Nanobody design against an HTH deoR-type domain-containing protein

The site on this target, an HTH deoR-type domain-containing protein from Chloroflexota, mixed nonpolar side chains with polar and charged ones across helices, strands and loops. A binder had to cover the greasy parts without stranding polar groups away from water. Every structure and effect on binding below was a computed estimate, presumably reasonable but never measured.

Target sequence: MKLTRQSKIRELVEDRGQISVIELNQLLSVSEATIRRDLEELAQMGWIRRAHGGAIKVERAEREPPILMRQQEQSAEKKRIGKTAASMVSKGQTIFLGSGSTVETIVPHIRHVEDLAVITNSVPVINQLAGLSNVEMIVIGGMLRQSELSMVGHIAEMAVREFRADLVFMGMRAIDAEHGFTSDFMPEATTDRAILQIAPHAVVVADHTKFGRVSTMFLAPVTAVRTIITDKALNATIVSELQDKGLAVHLV

Starting nanobody: EVQLQASGGGFVQPGGSLRLSCAASGYLSVFSVIGWFRQAPGKEREFVSAIRTIGDGTTYYADSVKGRFTISRDNSKNTVYLQMNSLRAEDTATYYCAPSRSATLVSSPSQYDYWGQGTQVTVSS

Predicted structure:
Amino acid sequence: MKLTRQSKIRELVEDRGQISVIELNQLLSVSEATIRRDLEELAQMGWIRRAHGGAIKVERAEREPPILMRQQEQSAEKKRIGKTAASMVSKGQTIFLGSGSTVETIVPHIRHVEDLAVITNSVPVINQLAGLSNVEMIVIGGMLRQSELSMVGHIAEMAVREFRADLVFMGMRAIDAEHGFTSDFMPEATTDRAILQIAPHAVVVADHTKFGRVSTMFLAPVTAVRTIITDKALNATIVSELQDKGLAVHLV
Amino acid sequence: EVQLQASGGGFVQPGGSLRLSCAASGYLSVFSVIGWFRQAPGKEREFVSAIRTIGDGTTYYADSVKGRFTISRDNSKNTVYLQMNSLRAEDTATYYCAPSRSATLVSSPSQYDYWGQGTQVTVSS
């Protein structure tokens, strides 16, 4: 209830640019006190700016929210995506697990895979796999991107290039059939380009909200991968555009 | 480009069994679905069975083969199998496996990207 209500408030602020407590009271049929508390929480989390009598859209060019906030968004979709991606993982493989809230949903489903080697630049992945005797872990060091809890930059790129994997699993900030994969942070984009090169098969895991969007940094054409796993809410036209480019799009 | 090759056909008596294989030269997951079709002389290509390449491996069967045929996959070998039991004379055909990037309309031949050489199954006494 509270998370659903706050998601609705975020949508209204995003759609309208600004909205008052009075308007939110009318649209959502909850008390002004409740709305003010919700706006305080959303502002503390960085989703909106508080203004006298309401909320204003955060003015930014394609900035992605921090990973800890994104973990709460589309969580059912991300769990289905992660479970399906995990079905590709087999005994004796070496896999790369990238950063992002969708990629981390793969981990619960692979903890018991025998003779698994995992290469990762993601702190959440490290934390979930640490101590497992069936998993050999290779941790990619580098500059810590605090908002994503991932290691990026030149040292990470160099370290990644020393390894080869059977599969890469990675998320994407923005996916467009024509404009490719794009990102909002250059050290991550350059690190991700290196990651794409270490396996013959890279798999993008992303919920439907990442599609039809273009961010500031070009990462790669969509043809750099052959497989995307996303949820069933993805627009059918976008699915067709990606399939026309030769990609398998798995809707879950 | 990942290629598919069908094999495992042969001669069998009515009531017998055969297992067909569809081997890929790379990961099955570059396709959404692998389908089996068959074509008897003078007839149109007919849907037999299909399987999704990842996840729970959702399977599809033509009514004429339900309960007798089982489709499965082994992702470690990049291979799809069609186990055919209780074979009948009307199962005699050339069997083809084909890939699709779409999991909609799996019984429609037009949804499949290309066709390789088939494997012959002959059921006779």
């Amino acid at each position: 209830m509270k998370l659903t209500r706050q998601s609705k408030i975020r949508e209204l602020v995003e759609d309208r640019g600004q909205i008052s407590v009075i308007e939110l009271n009318q649209l959502l049929s909850v008390s002004e006190a409740t709305i003010r508390r919700d706006l305080e929480e959303l502002a503390q989390m960085g989703w909106i700016r508080r203004a006298h009598g309401g909320a204003i859209k955060v003015e930014r060019a394609e900035r992605e929210p921090p990973i800890l906030m994104r973990q709460q968004e589309q969580s059912a979709e991300k769990k289905r995506i992660g479970k399906t991606a995990a079905s590709m993982v087999s005994k004796g493989q070496t896999i790369f697990l990238g950063s992002g809230s969708t990629v981390e949903t793969i981990v619960p489903h692979i903890r018991h895979v025998e003779d698994l080697a995992v290469i990762t630049n993601s702190v959440p992945v490290i934390n979930q796999l640490a101590g497992l005797s069936n998993v050999e872990m290779i941790v990619i060091g580098g500059m810590l991107r605090q908002s994503e809890l991932s290691m990026v930059g030149h040292i990470a790129e160099m370290a990644v290039r020393e390894f080869r994997a059977d599969l890469v699993f990675m998320g994407m900030r923005a996916i467009d059939a024509e404009h490719g994969f794009t990102s909002d942070f250059m050290p991550e984009a350059t690190t991700d380009r290196a990651i794409l090169q270490i396996a013959p098969h890279a798999v993008v895991v992303a919920d439907h909200t990442k599609f039809g969007r273009v961010s500031t940094m070009f990462l790669a054409p969509v043809t750099a991968v052959r497989t995307i796993i996303t949820d069933k809410a993805l627009n059918a036209t976008i699915v067709s555009e990606l399939q026309d480019k030769g990609l398998a799009v798995h809707l879950v | 480009e990942v290629q598919l090759q069908a094999s495992g056909g042969g001669f069998v008596q009515p009531g017998g069994s055969l297992r067909l294989s569809c081997a890929a030269s790379g990961y099955l997951s570059v396709f959404s679905v692998i389908g089996w079709f068959r074509q008897a002389p003078g007839k149109e290509r007919e849907f037999v069975s299909a399987i999704r390449t990842i996840g729970d491996g959702t399977t599809y069967y033509a009514d004429s083969v339900k309960g007798r045929f089982t489709i499965s996959r082994d992702n470690s070998k990049n291979t799809v199998y069609l186990q055919m039991n209780s074979l009948r004379a009307e199962d005699t055909a050339t069997y083809y496996c084909a890939p699709s990037r779409s999991a909609t309309l799996v019984s429609s031949p037009s949804q499949y990207d290309y066709w390789g050489q088939g494997t012959q199954v002959t059921v006779s006494s």

Residues were numbered sequentially along each chain, without an antibody numbering scheme. Each step mutated the incumbent, the best design so far, and was compared with it.

Step 1. Y27R replaced a CDR1 tyrosine that lay against target L167 and H201 and hydrogen-bonded to the backbone of target D166. The mutation was predicted to weaken binding greatly. No reliable complex emerged, and a flexible, charged chain was probably a poor substitute for a ring on that patch.

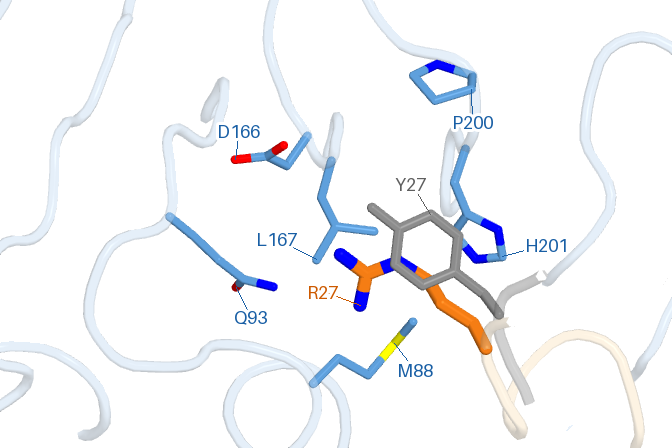
Y27R is shown near target D166, L167 and H201, with the old side chain gray, the new one orange and target residues blue. In every panel, a dashed line is a polar contact in that particular model; some don't hold up in repeat predictions, and the text doesn't count them.

Step 2. I54F and G55A changed CDR2, where I54 nestled among target T84, M88, I229 and H250 and the G55 backbone hydrogen-bonded to target S87. The pair ranked far lower. The model could not place it with confidence. The ring may have been too bulky, or the loop may have needed glycine, but the effects could not be separated.

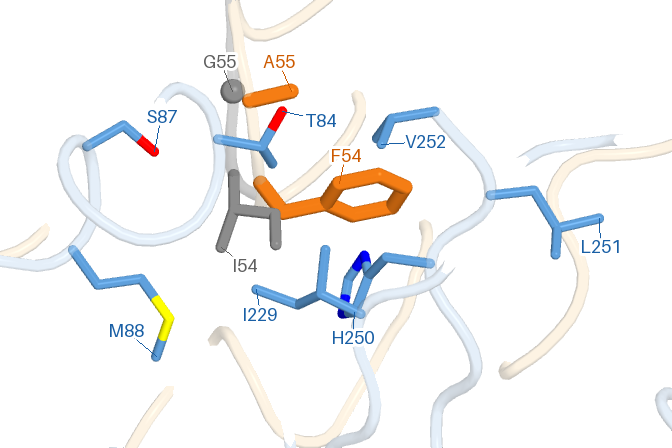
I54F and G55A are overlaid on the earlier pose, near target T84, S87, M88, I229 and H250.

Step 3. R101Y and S102D altered CDR3. R101 had hydrogen-bonded with target Q243 and rested on target G246 and L247, while S102 only grazed Q243. A large reduction in affinity was expected. The binding mode became uncertain, perhaps through loss of the arginine's contacts or the added acid near target D244.

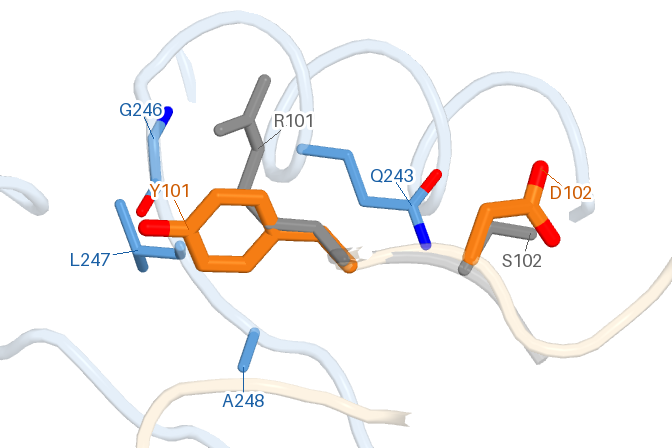
R101Y and S102D are overlaid on the earlier pose, near target Q243, G246 and L247.

Step 4. Y27F removed the hydroxyl from the tyrosine that touched target D166, L167 and H201. It ranked about level with the incumbent, which was retained. Phenylalanine still covered L167 and H201 but lost the hydrogen bond to D166, suggesting that the ring mattered more than the hydroxyl.

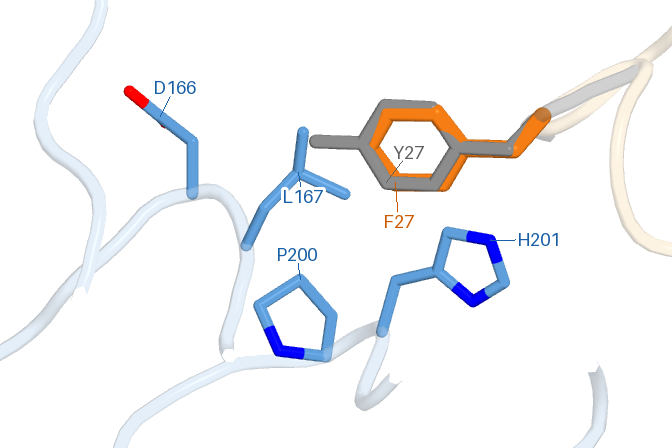
Y27F is shown beside target D166, L167 and H201.

Step 5. Y27T put a short, branched side chain in place of the same ring over target L167 and H201. Predicted binding weakened sharply. No dependable pose was found, plausibly because threonine could not span the surface that either aromatic residue had covered.

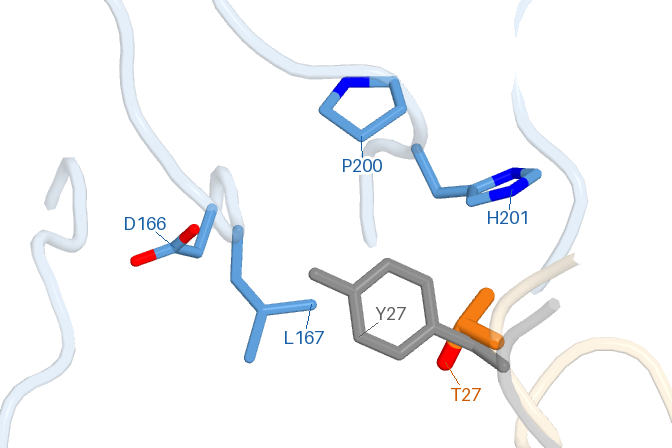
Y27T is shown beside target D166, L167 and H201.

Step 6. S32D changed a CDR1 serine that brushed target A248, V249 and H250, and G55N replaced the glycine bonded to target S87. Together they were expected to reduce affinity severely. The complex was not confidently modelled. A charge against the target strand or a side chain at binder position 55 could have been responsible.

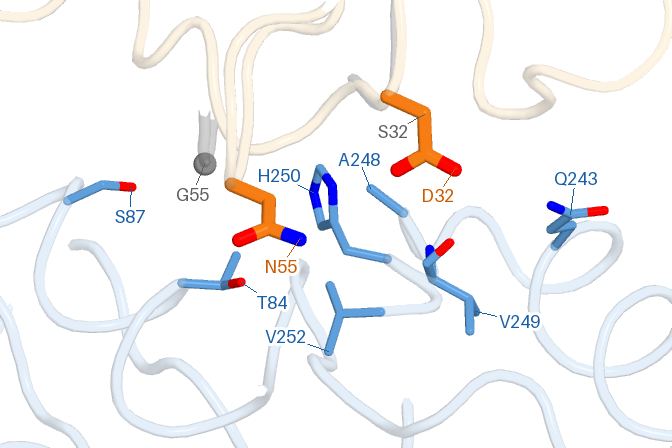
S32D and G55N are overlaid on the earlier pose, near target S87, A248, V249 and H250.

Step 7. S29D and V30L changed neighbors in CDR1. S29 touched target M88, hydrogen-bonded to target H201 and used its backbone to bond with target T227 and H250, while V30 leaned on target R226. This variant ranked far below the incumbent. Its placement was unreliable. Burying aspartate beside methionine was a plausible cost, although the larger leucine may also have interfered.

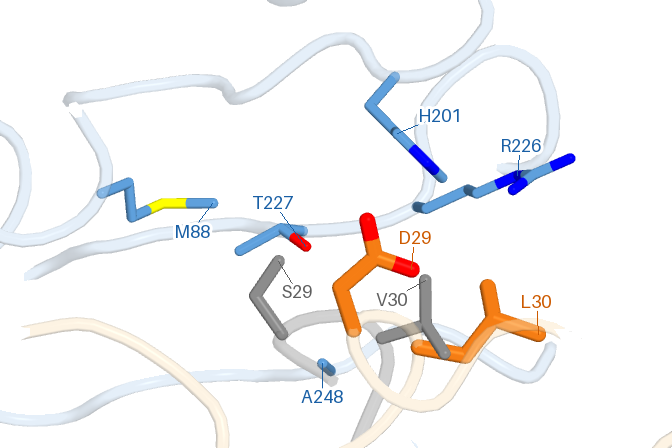
S29D and V30L are shown near target M88, H201, R226 and T227.

Step 8. S29A took the hydroxyl off the serine that contacted target M88, H201, T227 and H250. The mutation was predicted to strengthen binding, and this design became the incumbent. Alanine gave up the hydrogen bond to H201 but kept the M88 contact and the backbone bonds to T227 and H250. Binder Y27 also switched its hydrogen bond from target D166 to Q93. A methyl group probably suited the methionine's surroundings better than a polar group did.

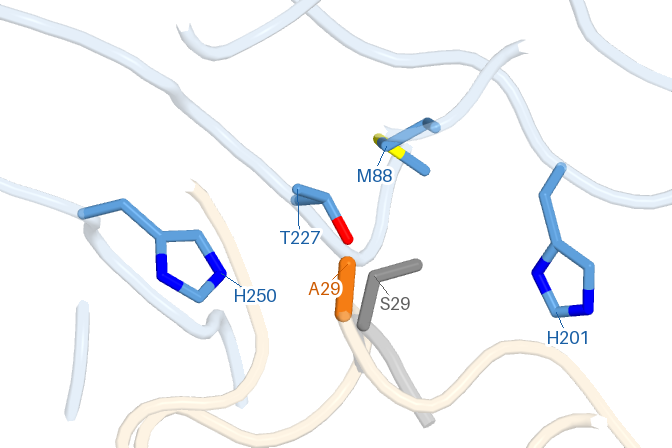
S29A is shown among target M88, H201, T227 and H250.

Step 9. Y27I replaced the tyrosine on target Q93, L167 and H201, and S32R replaced the serine skimming target A248 to H250. Affinity was expected to fall steeply. No trustworthy pose remained. Losing the ring fitted the earlier pattern, but crowding by arginine could also have contributed.

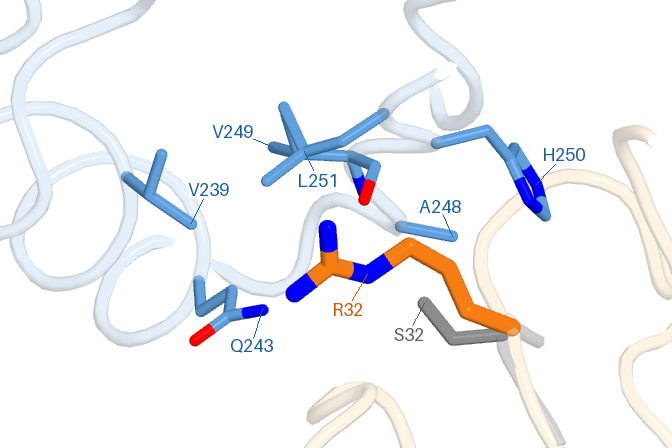
S32R is overlaid on the earlier pose, near target A248, V249 and H250.

Step 10. Y27N exchanged the ring contacting target Q93, L167 and H201 for a small amide. The design ranked lower. Asparagine held on to H201 alone, while binder R101 picked up contact with target L247. Leaving L167 uncovered was a likely cost, though the contacts did not explain why asparagine fared less badly than threonine.

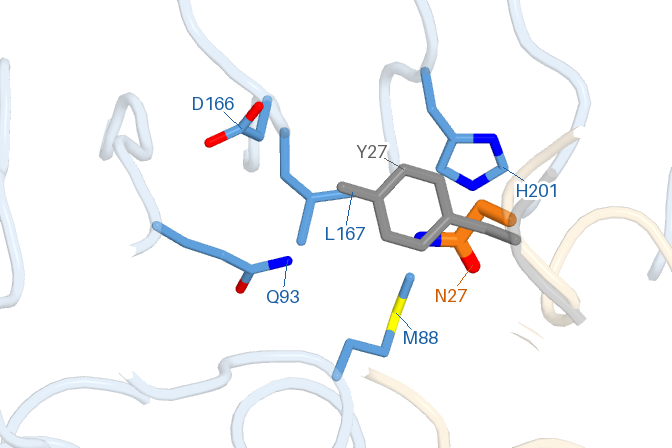
Y27N is shown near target Q93, L167 and H201.

Step 11. G55H added a side chain where the binder's backbone had hydrogen-bonded to target S87. Much weaker binding was predicted. Histidine lay against target K83 and T84, and the S87 bond disappeared. The loop may have relied on glycine's small size or backbone freedom, consistent with both earlier variants at this position.

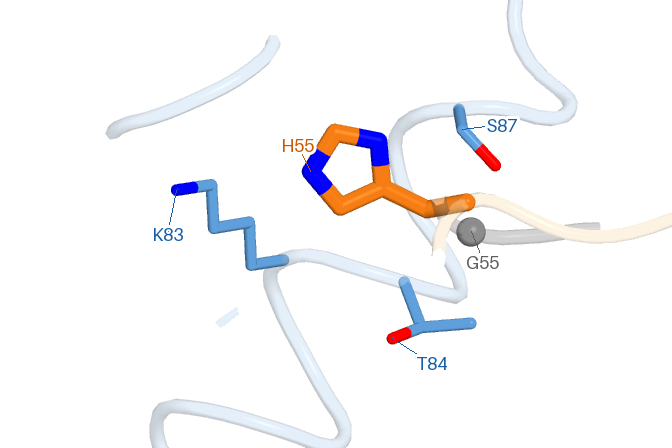
G55H is shown beside target K83, T84 and S87.

Step 12. S32N enlarged the serine that lightly touched target A248, V249 and H250. Expected affinity was essentially unchanged, and the incumbent stayed. Asparagine hydrogen-bonded to the V249 backbone and pressed against H250. However, binder Y27 lost its bond to target Q93, and binder R101 lost its bond to the target Q243 backbone and sat near the like charge of target R226. Gains and losses apparently cancelled.

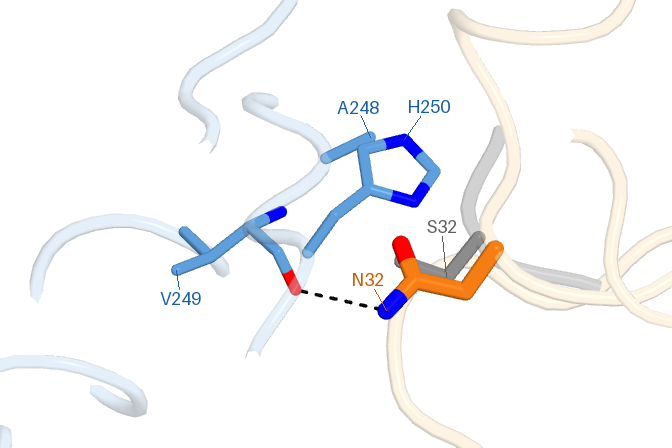
S32N is shown beside target A248, V249 and H250.

Step 13. S102G removed a CDR3 side chain that scarcely reached target Q243. The variant ranked much lower. Glycine was just as peripheral, but neighboring binder R101 lost its hydrogen bonds with Q243 and its contact with target G246. Added flexibility may have unsettled the loop that positioned the arginine.

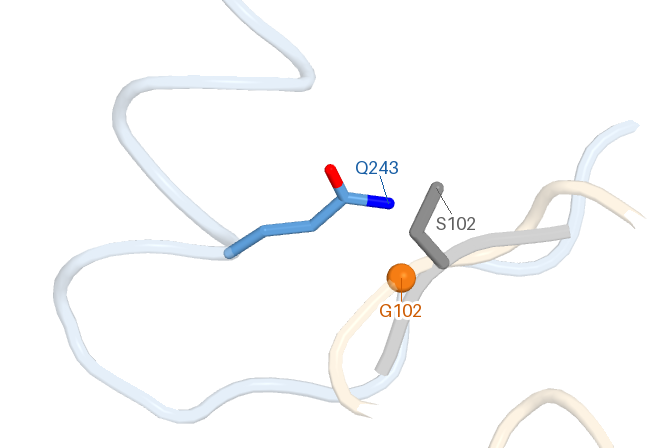
S102G is shown near target Q243.

Step 14. T53D changed a CDR2 threonine that grazed target H250, and R101F replaced the arginine engaging target Q243 and G246. The pair was predicted to weaken binding substantially. The model settled on no convincing arrangement. Phenylalanine could not supply arginine's side-chain hydrogen bonding, but the new aspartate might equally have been at fault.

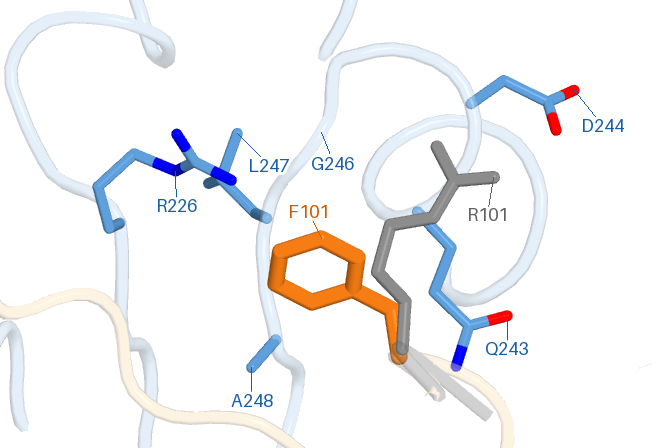
R101F is overlaid on the earlier pose, near target Q243, G246 and L247.

Step 15. R52K in CDR2 and S102Y in CDR3 replaced residues that by then made only glancing contact, with target L251 and Q243 respectively. The combination was expected to enhance affinity and became the incumbent, with A29 retained. K52 had no persistent target contact, whereas Y102 lay against Q243 and hydrogen-bonded to target D244. Tyrosine's reach offered a plausible explanation, although neither mutation was tested alone.

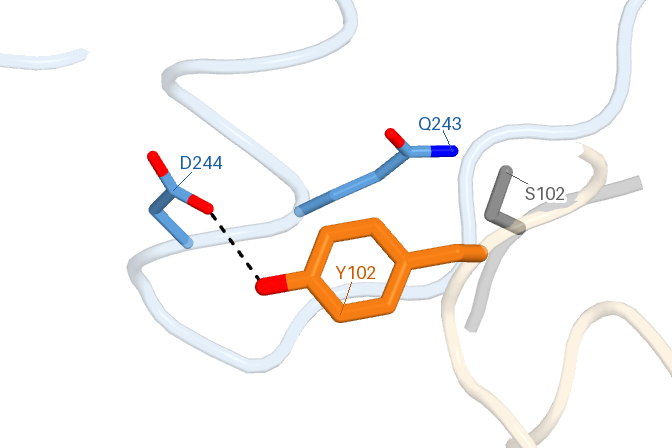
S102Y is shown beside target Q243 and D244.

Step 16. I54L moved the branch point of a side chain that now contacted target T84, I229 and H250. The design ranked higher and was carried forward. Leucine kept those contacts and also reached target M88, which isoleucine had touched in the starting design. Its shape probably fitted this largely nonpolar hollow better at the same volume.

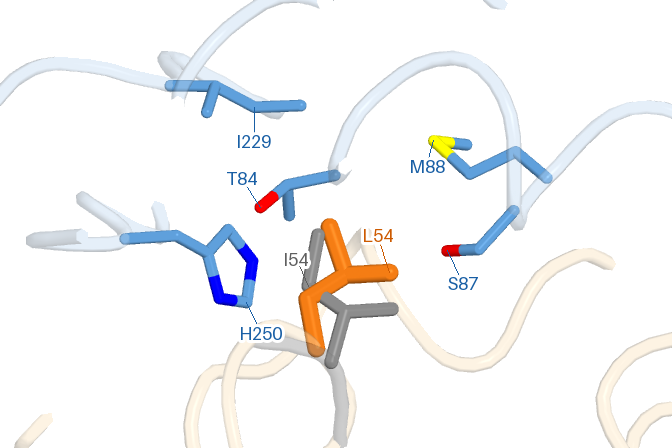
I54L is shown among target T84, M88, I229 and H250.

The best design overall carried S29A, R52K, I54L and S102Y. It ranked far higher than the starting nanobody, and its interface was predicted with confidence.

Final nanobody: EVQLQASGGGFVQPGGSLRLSCAASGYLAVFSVIGWFRQAPGKEREFVSAIKTLGDGTTYYADSVKGRFTISRDNSKNTVYLQMNSLRAEDTATYYCAPSRYATLVSSPSQYDYWGQGTQVTVSS

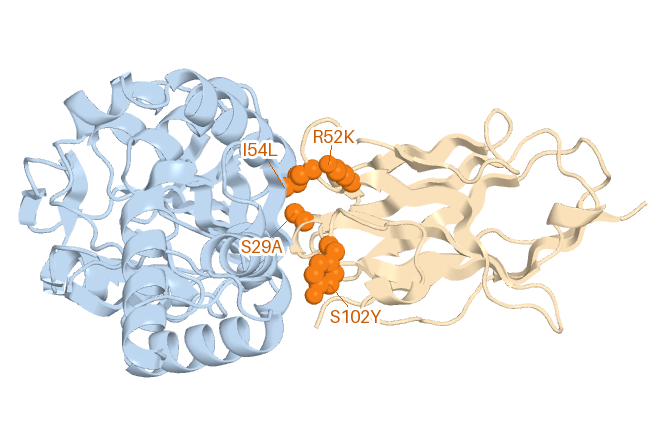
The final complex is shown with the target pale blue, the binder pale orange and the side chains that differ from the start as orange spheres.

For this target, the predictions favored an aromatic ring at binder position 27 over target L167 and H201, with the hydroxyl optional. They favored alanine at binder position 29, its backbone bonded to target T227 and H250, and leucine at 54, with both side chains meeting target M88. Binder V30 rested on target H201 and R226 but was never varied alone. In CDR3, the favored design used R101 against target Q243 and G246 and Y102 against target Q243 and D244, although only paired mutations tested those choices.

The predictions argued against nonaromatic residues at binder position 27, glycine at 102 and replacing G55, even though its bond to target S87 was not among the final contacts. Every variant that introduced aspartate or removed R101 also ranked far lower, but each carried a second mutation, so those cautions were less certain.